Mutating a nanobody against an Mth938-like domain-containing protein

The starting design was a nanobody (VHH) that lay across strands, loops and a helix of an Mth938-like domain-containing protein from Alphaproteobacteria, using all three CDRs and part of its framework. All structures and binding effects described here came from computation, not experiment.

Target sequence: MRSVPEVSERFLPERALIDSYGNGGFRFAGMSHQGSLLILADGMHAWRPGRFADVGLADFATVLSAGKQPAFLLFGTGATMHLPSPHLMQAFAEAGTALEAMTTGAAVRTYNILLAEKRDVAAALLAVELAR

Starting nanobody: QVQLVESGGGVVQAGGSLRLSCAASGSLRGVFKMAWYRQAPGNVRRLVAAIYVIIDETNYEDSVRGRFTISRDNAENTVSLQMNSLKPEDTAIYYCNVRRFSPSGNTLDTSWGQGTQVTVSS

Here is the predicted structure of the unmutated complex.
């Protein structure tokens, strides 16, 4: 049984393909990250919420910042698909960023394909225990 | 632009079945998602089922999983929703939805159909 390496803060100044996920984390670029993951144009970042119930509008502040919003964001809601609140949907509509909620597994696979196609993809991914 | 036309709605007894169909026309290059949503009276429009085209995977709202099946026919450019074991709670206007990447590939365009009423009587 190996201990999980400590992973902190911002991991890379650029986006990377996700090599695997599960056990409460993600692997990318030869690293392991425990916890949820936020991927923006400026790289791979730790993301605060651990479960869908903990997600609030403030957790998307860096996504919704003026002047640098992505055109769309993949939201991996965990092991099952959860619908974002009307409040969250309204905030994304007002910012002009399309929000696409899906399971974390679907979001990881979609993200990897879009990144490999050189698209400007952003993602907010809740960690899960079992890969699907 | 993508145009969407739903059909197949109607009135059915609880326990019955309906098949909704959505004909898509226009450019379908870059389609990301094909989906069905529904809106019950006094409620917001909610996702029922989706096909995420890029990864060739489907997803279902918990309340319909095992009863509804989403499918598509690439040759006919249609997406369908087979609805079995219908309940009064399934009563809603059902909307076809397509999201695709813009021609530049940098934004998502969203298209909706006009909706088709499904009424399940007890």
């Amino acid at each position: 049984m190996r201990s999980v390496p400590e992973v902190s803060e911002r991991f890379l100044p650029e986006r990377a393909l996700i090599d695997s996920y599960g056990n409460g984390g993600f692997r990318f670029a030869g690293m392991s990250h425990q916890g949820s993951l936020l991927i923006l144009a400026d790289g791979m970042h730790a993301w605060r919420p651990g479960r869908f119930a903990d997600v609030g509008l403030a957790d998307f502040a860096t996504v919704l910042s003026a002047g640098k919003q992505p055109a769309f964001l993949l939201f991996g809601t965990g092991a099952t698909m959860h619908l974002p609140s009307p409040h969250l949907m309204q905030a994304f509509a007002e910012a002009g960023t399309a929000l696409e909620a899906m399971t974390t597994g679907a979001a990881v696979r979609t993200y990897n394909i879009l990144l490999a196609e050189k698209r400007d993809v952003a993602a907010a991914l809740l960690a899960v225990e079992l890969a699907r | 632009q993508v145009q969407l036309v739903e059909s197949g709605g109607g009135v059915v007894q609880a326990g019955g079945s309906l098949r909704l169909s959505c004909a898509a026309s226009g450019s379908l290059r870059g389609v990301f998602k094909m989906a069905w949503y529904r809106q019950a009276p006094g409620n917001v429009r909610r996702l029922v089922a989706a096909i995420y085209v890029i990864i060739d995977e489907t997803n279902y709202e918990d309340s319909v999983r095992g009863r509804f099946t989403i499918s598509r026919d690439n040759a006919e450019n249609t997406v369908s929703l087979q609805m079995n074991s219908l309940k009064p709670e399934d009563t809603a206007i059902y909307y076809c939805n397509v999201r695709r990447f813009s021609p530049s590939g940098n934004t998502l365009d969203t298209s909706w159909g006009q909706g088709t009423q499904v009424t399940v009587s007890s």

Residues are numbered sequentially along each chain, not by an antibody scheme. In CDR1, F32 rested on target L74, E100, M102 and T110. Binder K33 and R99 both formed salt bridges with target E100. CDR2 covered target M102 and the helix spanning A106 to I113, CDR3 reached target F72 and R119, and the framework met target M81 and L83. Each round mutated the parent sequence, meaning the best design so far, and was judged against it.

1. I54V+L108V was expected to leave affinity about unchanged. In CDR2, I54 had touched target I113, and the smaller valine met T110 and L114 as well. In CDR3, V108 kept the leucine's contacts with target F72 and A98. Both sites apparently accepted a shorter hydrophobic side chain, but the starting design remained the parent sequence.

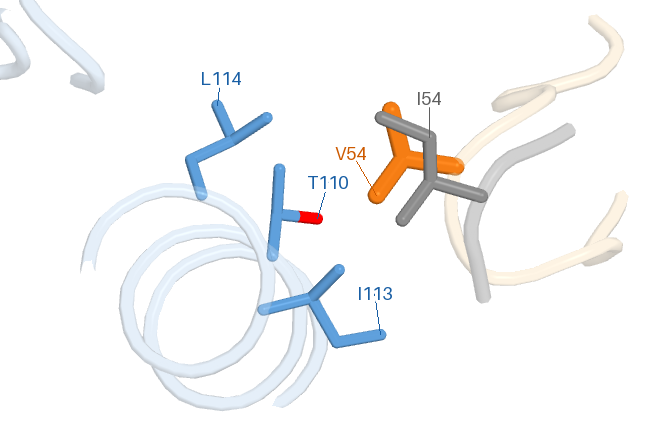
Binder I54V beside target T110, I113 and L114, with the old side chain in gray, the new one in orange and target residues in blue. Here and below, any dashes link polar atoms that lie close in one sampled model; some don't hold up in repeat predictions, and the text doesn't count them.

2. E57S+G105E was expected to reduce affinity and was set aside. Serine in CDR2 only grazed target R109, with which E57 had formed a salt bridge. In CDR3, the glycine's backbone hydrogen bond to target R119 gave way to a salt bridge from E105. The new charge pair seemingly did not repay the losses, although either mutation could have been responsible.

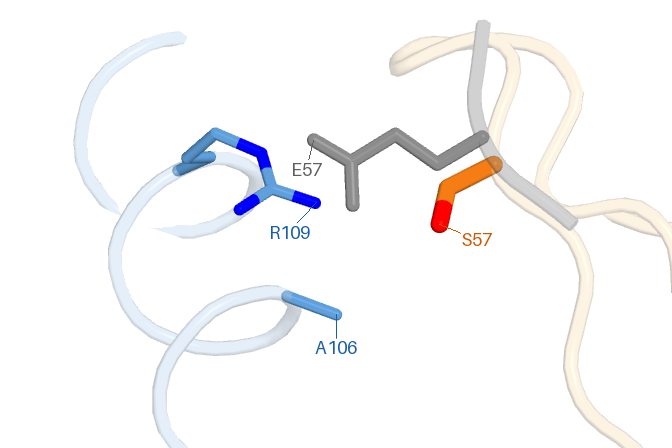
Binder E57S with target A106 and R109.

3. For N106R, little change in affinity was expected. The CDR3 asparagine had only brushed target A71 and F72, whereas arginine formed a salt bridge with target D120. Such pairs often yield little at an interface's edge, where water competes for both charges, which may explain the result. The parent sequence stood.

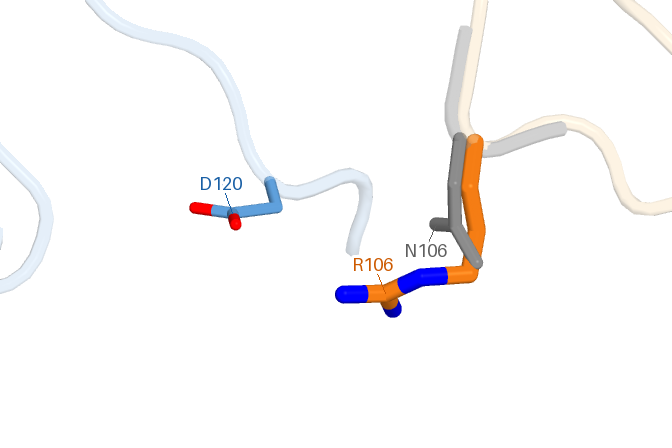
Binder N106R with target D120.

4. F32V+I55K was expected to reduce affinity greatly and was dropped. The variant could not be placed reliably, so its contacts were unknown. Valine offered less bulk than F32 had laid against target L74 and M102, while lysine brought a positive charge to where I55 had met target A106, R109 and T110. Lost packing and repulsion from R109 were both plausible causes.

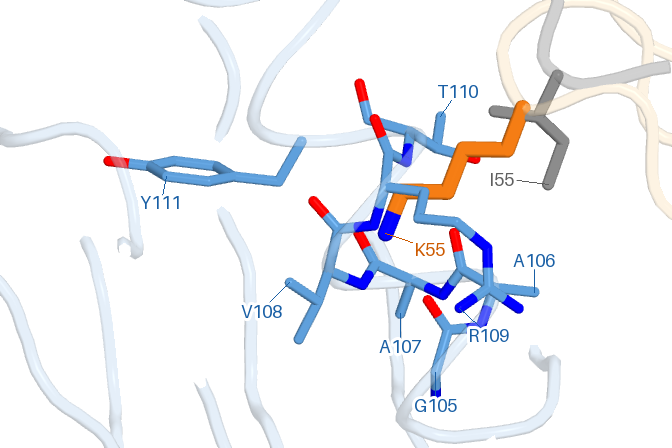
Binder I55K laid onto the parent sequence's pose, with target residues G105 through Y111.

5. A large reduction in affinity was expected from E57F+L108R, which was not kept. No trustworthy binding pose emerged. Phenylalanine could not reproduce the salt bridge from E57 to target R109, and arginine introduced a charge where L108 had lain against nonpolar target F72 and A98. The two effects could not be separated.

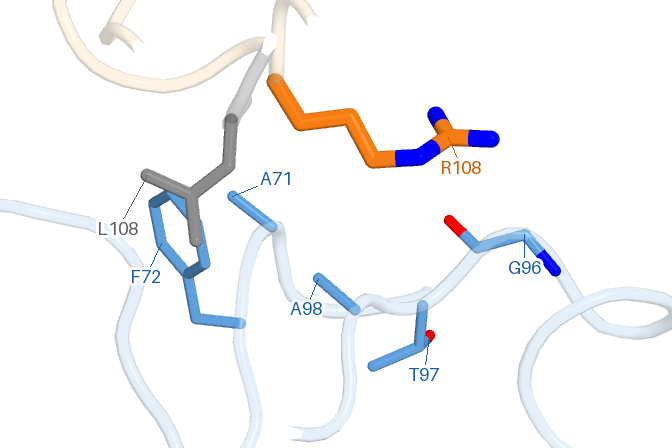
Binder L108R with target A71, F72, G96, T97 and A98.

6. With F32L, expected affinity stayed about level, and the parent sequence was retained. Leucine still touched target E100 but gave up the ring's contacts with L74, M102 and T110. Meanwhile, binder Y52 gained a hydrogen bond to target E100. An aromatic ring therefore seemed dispensable at position 32 when a sizeable hydrophobic side chain replaced it.

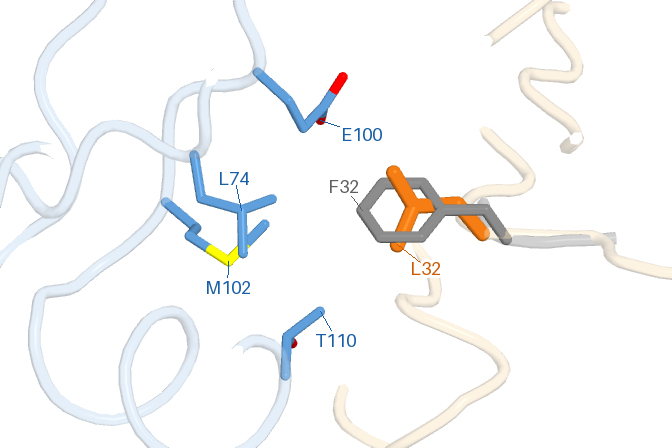
Binder F32L with target L74, E100, M102 and T110.

7. K33S was expected neither to enhance nor to reduce affinity appreciably. The CDR1 lysine's salt bridge to target E100 disappeared, and serine made no lasting contact, although binder L108 now touched E100. Binder R99 still paired with that glutamate, perhaps making the lysine redundant. The mutation was not carried forward.

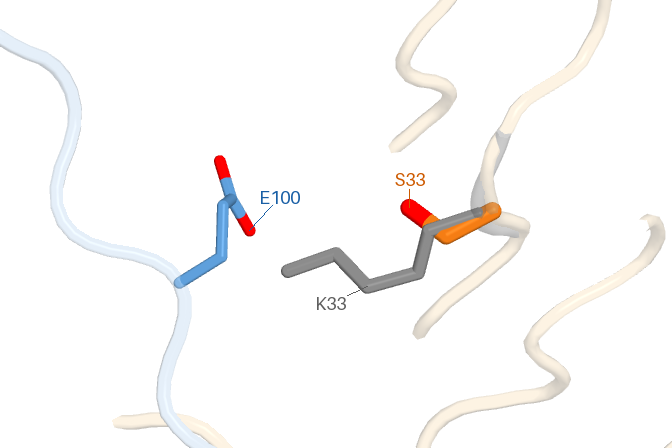
Binder K33S with target E100.

8. N106I made no clear difference to expected affinity and was not adopted. Like the asparagine before it, isoleucine merely skimmed target A71 and F72. A hydrophobic side chain helps mainly when it becomes buried, and this position apparently offered little burial.

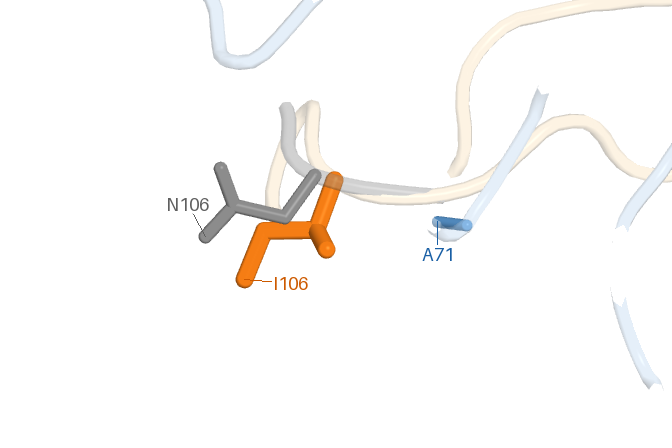
Binder N106I with target A71.

9. T107G was expected to enhance affinity, and the variant became the parent sequence. The CDR3 threonine had rested against target A71, which glycine scarcely reached. The gains appeared elsewhere: framework R46 formed a hydrogen bond to the backbone of target P84, and binder N59 met target M102. Removing a branched side chain, or freeing the loop's backbone, may have let the whole nanobody settle more favorably.

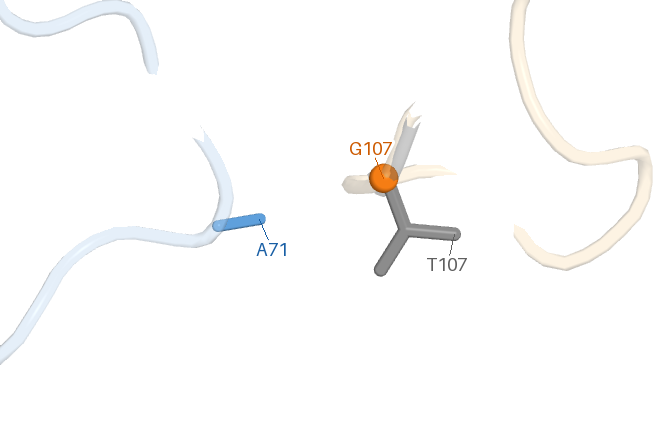
Binder T107G with target A71.

10. F32R+L108P was expected to reduce affinity sharply and was discarded. No dependable pose was found. Arginine put a charge where F32 had contacted target L74, E100 and T110, a partly nonpolar surface. Proline, replacing the leucine beside target F72, could have distorted CDR3. Either change might have been enough.

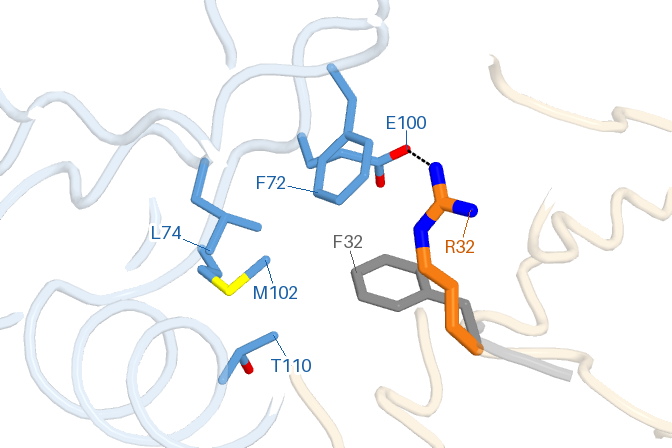
Binder F32R with target F72, L74, E100, M102 and T110.

11. On its own, F32Q was expected to reduce affinity greatly, so F32 stayed. Glutamine touched target F72 instead of L74, E100 and T110, and the contacts that binder R46 and N59 had gained in round 9 vanished. Because the similarly sized leucine had been tolerated, albeit in the earlier parent sequence, polarity seemed a likelier cause than loss of the ring.

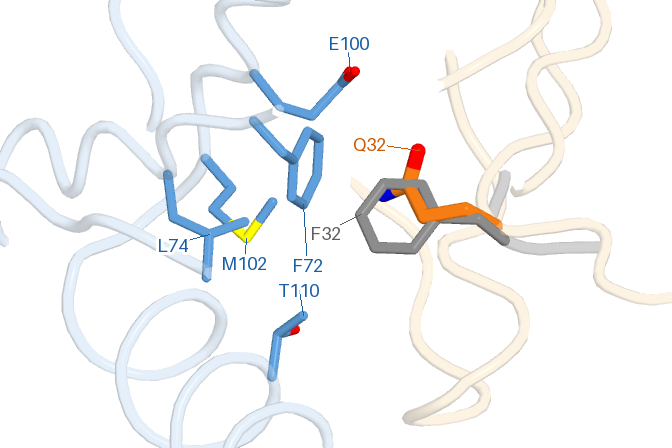
Binder F32Q with target F72, L74, E100, M102 and T110.

12. Y52D brought a steep fall in expected affinity and was rejected. The CDR2 tyrosine had leaned on target M102 and formed a hydrogen bond to the backbone of target A101. Aspartate made only glancing contact with target M102 and A106, and the nanobody shifted. A short, negatively charged side chain was probably ill suited to a site beside the target's methionine and near its E100.

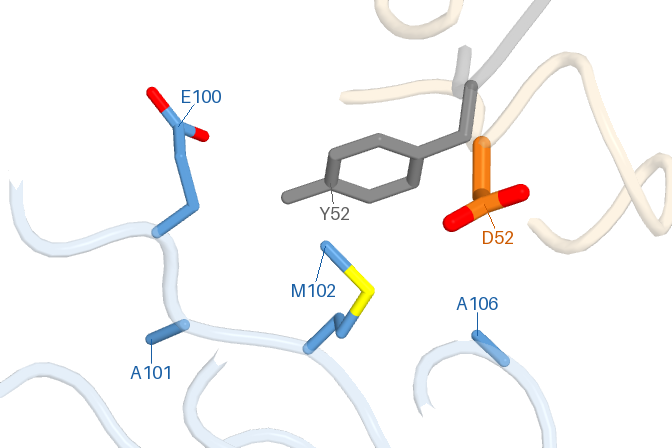
Binder Y52D with target E100, A101, M102 and A106.

13. The pair Y52I+E57Q was expected to reduce affinity, leaving the parent sequence in place. Isoleucine kept contact with target M102 but lost the hydrogen bond to target A101. Glutamine replaced the salt bridge to target R109 with a hydrogen bond. Together with rounds 2 and 5, this suggested that the charge of binder E57 mattered, although it had never been mutated alone.

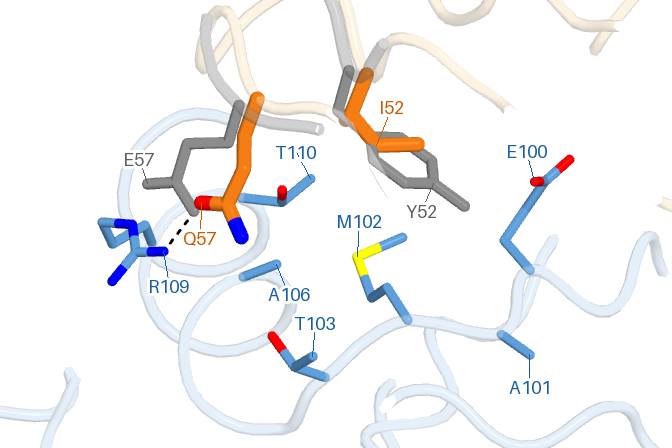
Binder Y52I+E57Q with target residues including A101, M102, T103 and R109.

14. I55R+N106F was expected to reduce affinity severely and was abandoned. Its binding pose was too uncertain to interpret. Binder I55 had lain against target A106 and R109, whereas N106 hardly engaged the target and had tolerated other replacements. Suspicion therefore fell on a positive charge beside target R109, as in round 4, though the phenylalanine could not be cleared.

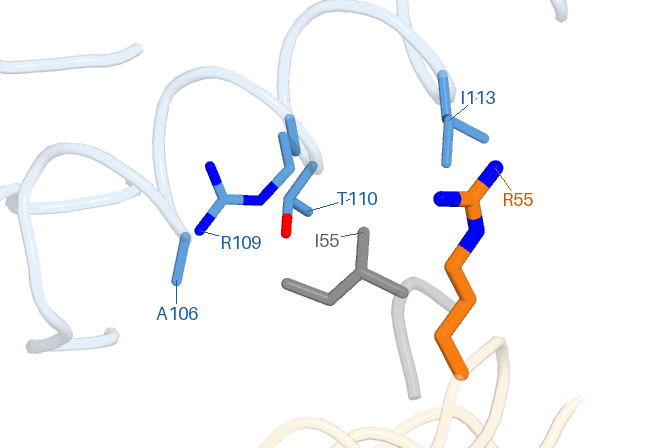
Binder I55R laid onto the parent sequence's pose, with target A106, R109, T110 and I113.

15. Affinity was expected to remain much the same with Y52N+L108V, which was not taken forward. Asparagine exchanged the tyrosine's contacts with target A101 and M102 for a hydrogen bond to target T110. Valine kept the contact with target F72 and added A98. The contrast with Y52D suggested that position 52 tolerated a small neutral side chain better than an acidic one, unless valine was compensating.

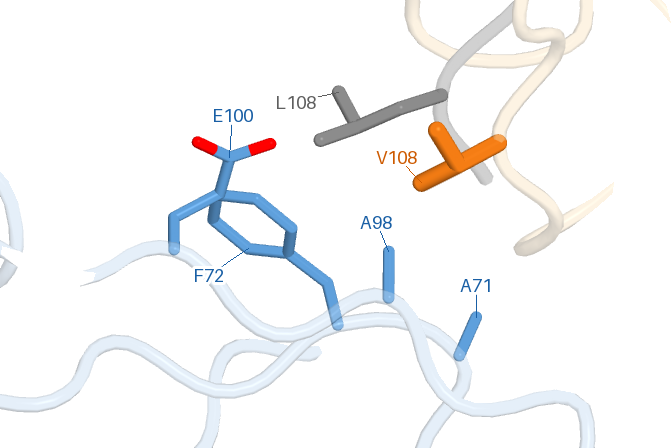
Binder L108V with target A71, F72, A98 and E100.

16. A reduction in affinity was expected for I54L+L108I, so neither mutation was kept. L54 touched target L114 in addition to I113, and I108 touched target A98 in addition to F72. However, binder F32 lost contact with target E100 and T110, and framework V44 with target P86. These changes in branching may have improved local packing at the expense of the wider fit.

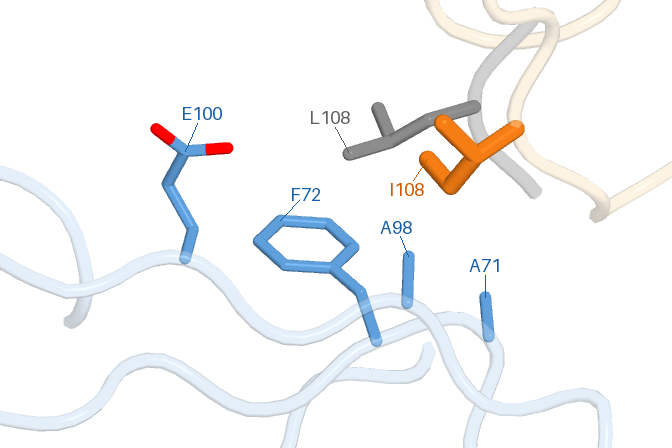
Binder L108I with target A71, F72, A98 and E100.

17. Y52H+R99I was expected to reduce affinity by a wide margin and was dropped. Histidine stayed against target M102 without the tyrosine's hydrogen bond to target A101. In CDR3, isoleucine scarcely reached target E100, where arginine had made a salt bridge. Depriving that glutamate of a charged partner was a plausible cause, but the histidine may have contributed.

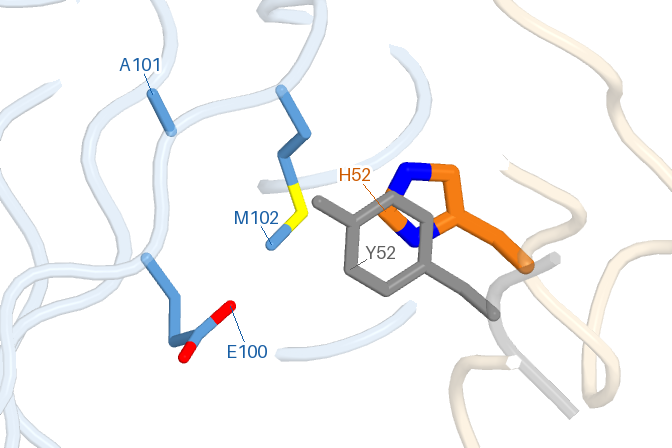
Binder Y52H with target E100, A101 and M102.

18. Y52F+R99K was expected to enhance affinity, and both mutations entered the parent sequence. Phenylalanine preserved the contact with target M102 while giving up the hydrogen bond to target A101. Lysine maintained the salt bridge to target E100, which binder L108 now also touched. Ring and charge were thus conserved, but the contacts did not clearly explain the gain, and neither mutation could be credited alone.

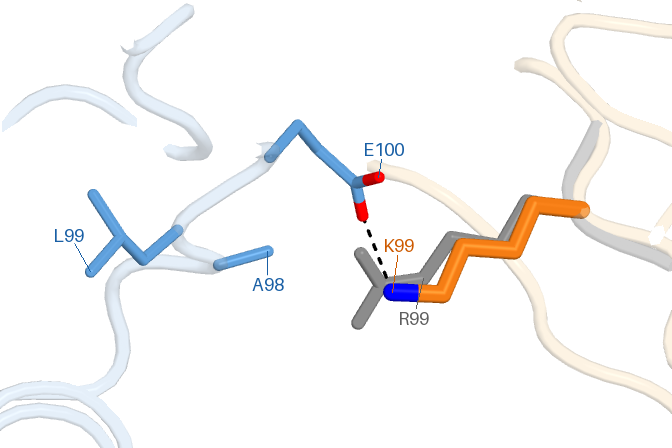
Binder R99K with target A98, L99 and E100.

The best design overall carried Y52F+R99K+T107G. Together these mutations were expected to enhance affinity greatly over the starting design, and the interface was predicted with confidence.

Final nanobody: QVQLVESGGGVVQAGGSLRLSCAASGSLRGVFKMAWYRQAPGNVRRLVAAIFVIIDETNYEDSVRGRFTISRDNAENTVSLQMNSLKPEDTAIYYCNVKRFSPSGNGLDTSWGQGTQVTVSS

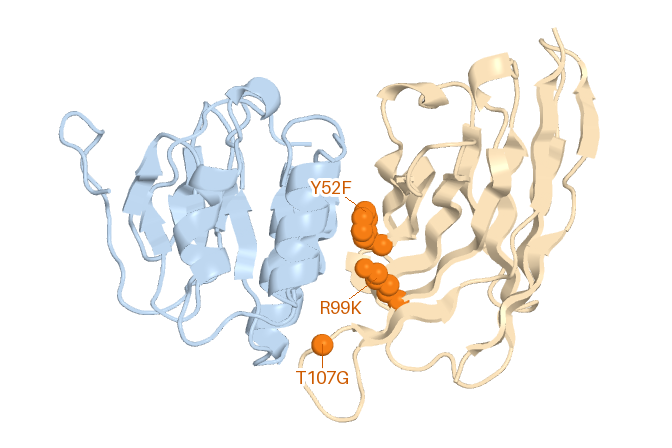
The whole final complex, with the target in pale blue, the binder in pale orange and side chains that differ from the start as orange spheres.

For this target, the predictions favored hydrophobic packing combined with charges matched to target E100 and R109. Binder position 32, over target L74 and E100, did best with a sizeable nonpolar side chain, phenylalanine or leucine. The best design set phenylalanine at 52 against target M102, lysine at 99 against target E100 and glutamate at 57 against target R109. It also kept isoleucines at 54 and 55 along the target helix, and F101 and L108 against target F72. Glycine at 107 was the only mutation shown to enhance predicted affinity by itself, while binder positions 33 and 106 tolerated the replacements tried.

The predictions most directly disfavored glutamine at binder position 32 and aspartate at 52. Paired mutations also argued, less conclusively, against a positive charge at 55, loss of the charge at 57 or 99, and arginine or proline at 108. Variants with new salt bridges to target R119 or D120 brought no expected gain, so the predictions favored preserving the central fit over adding charges at the edge.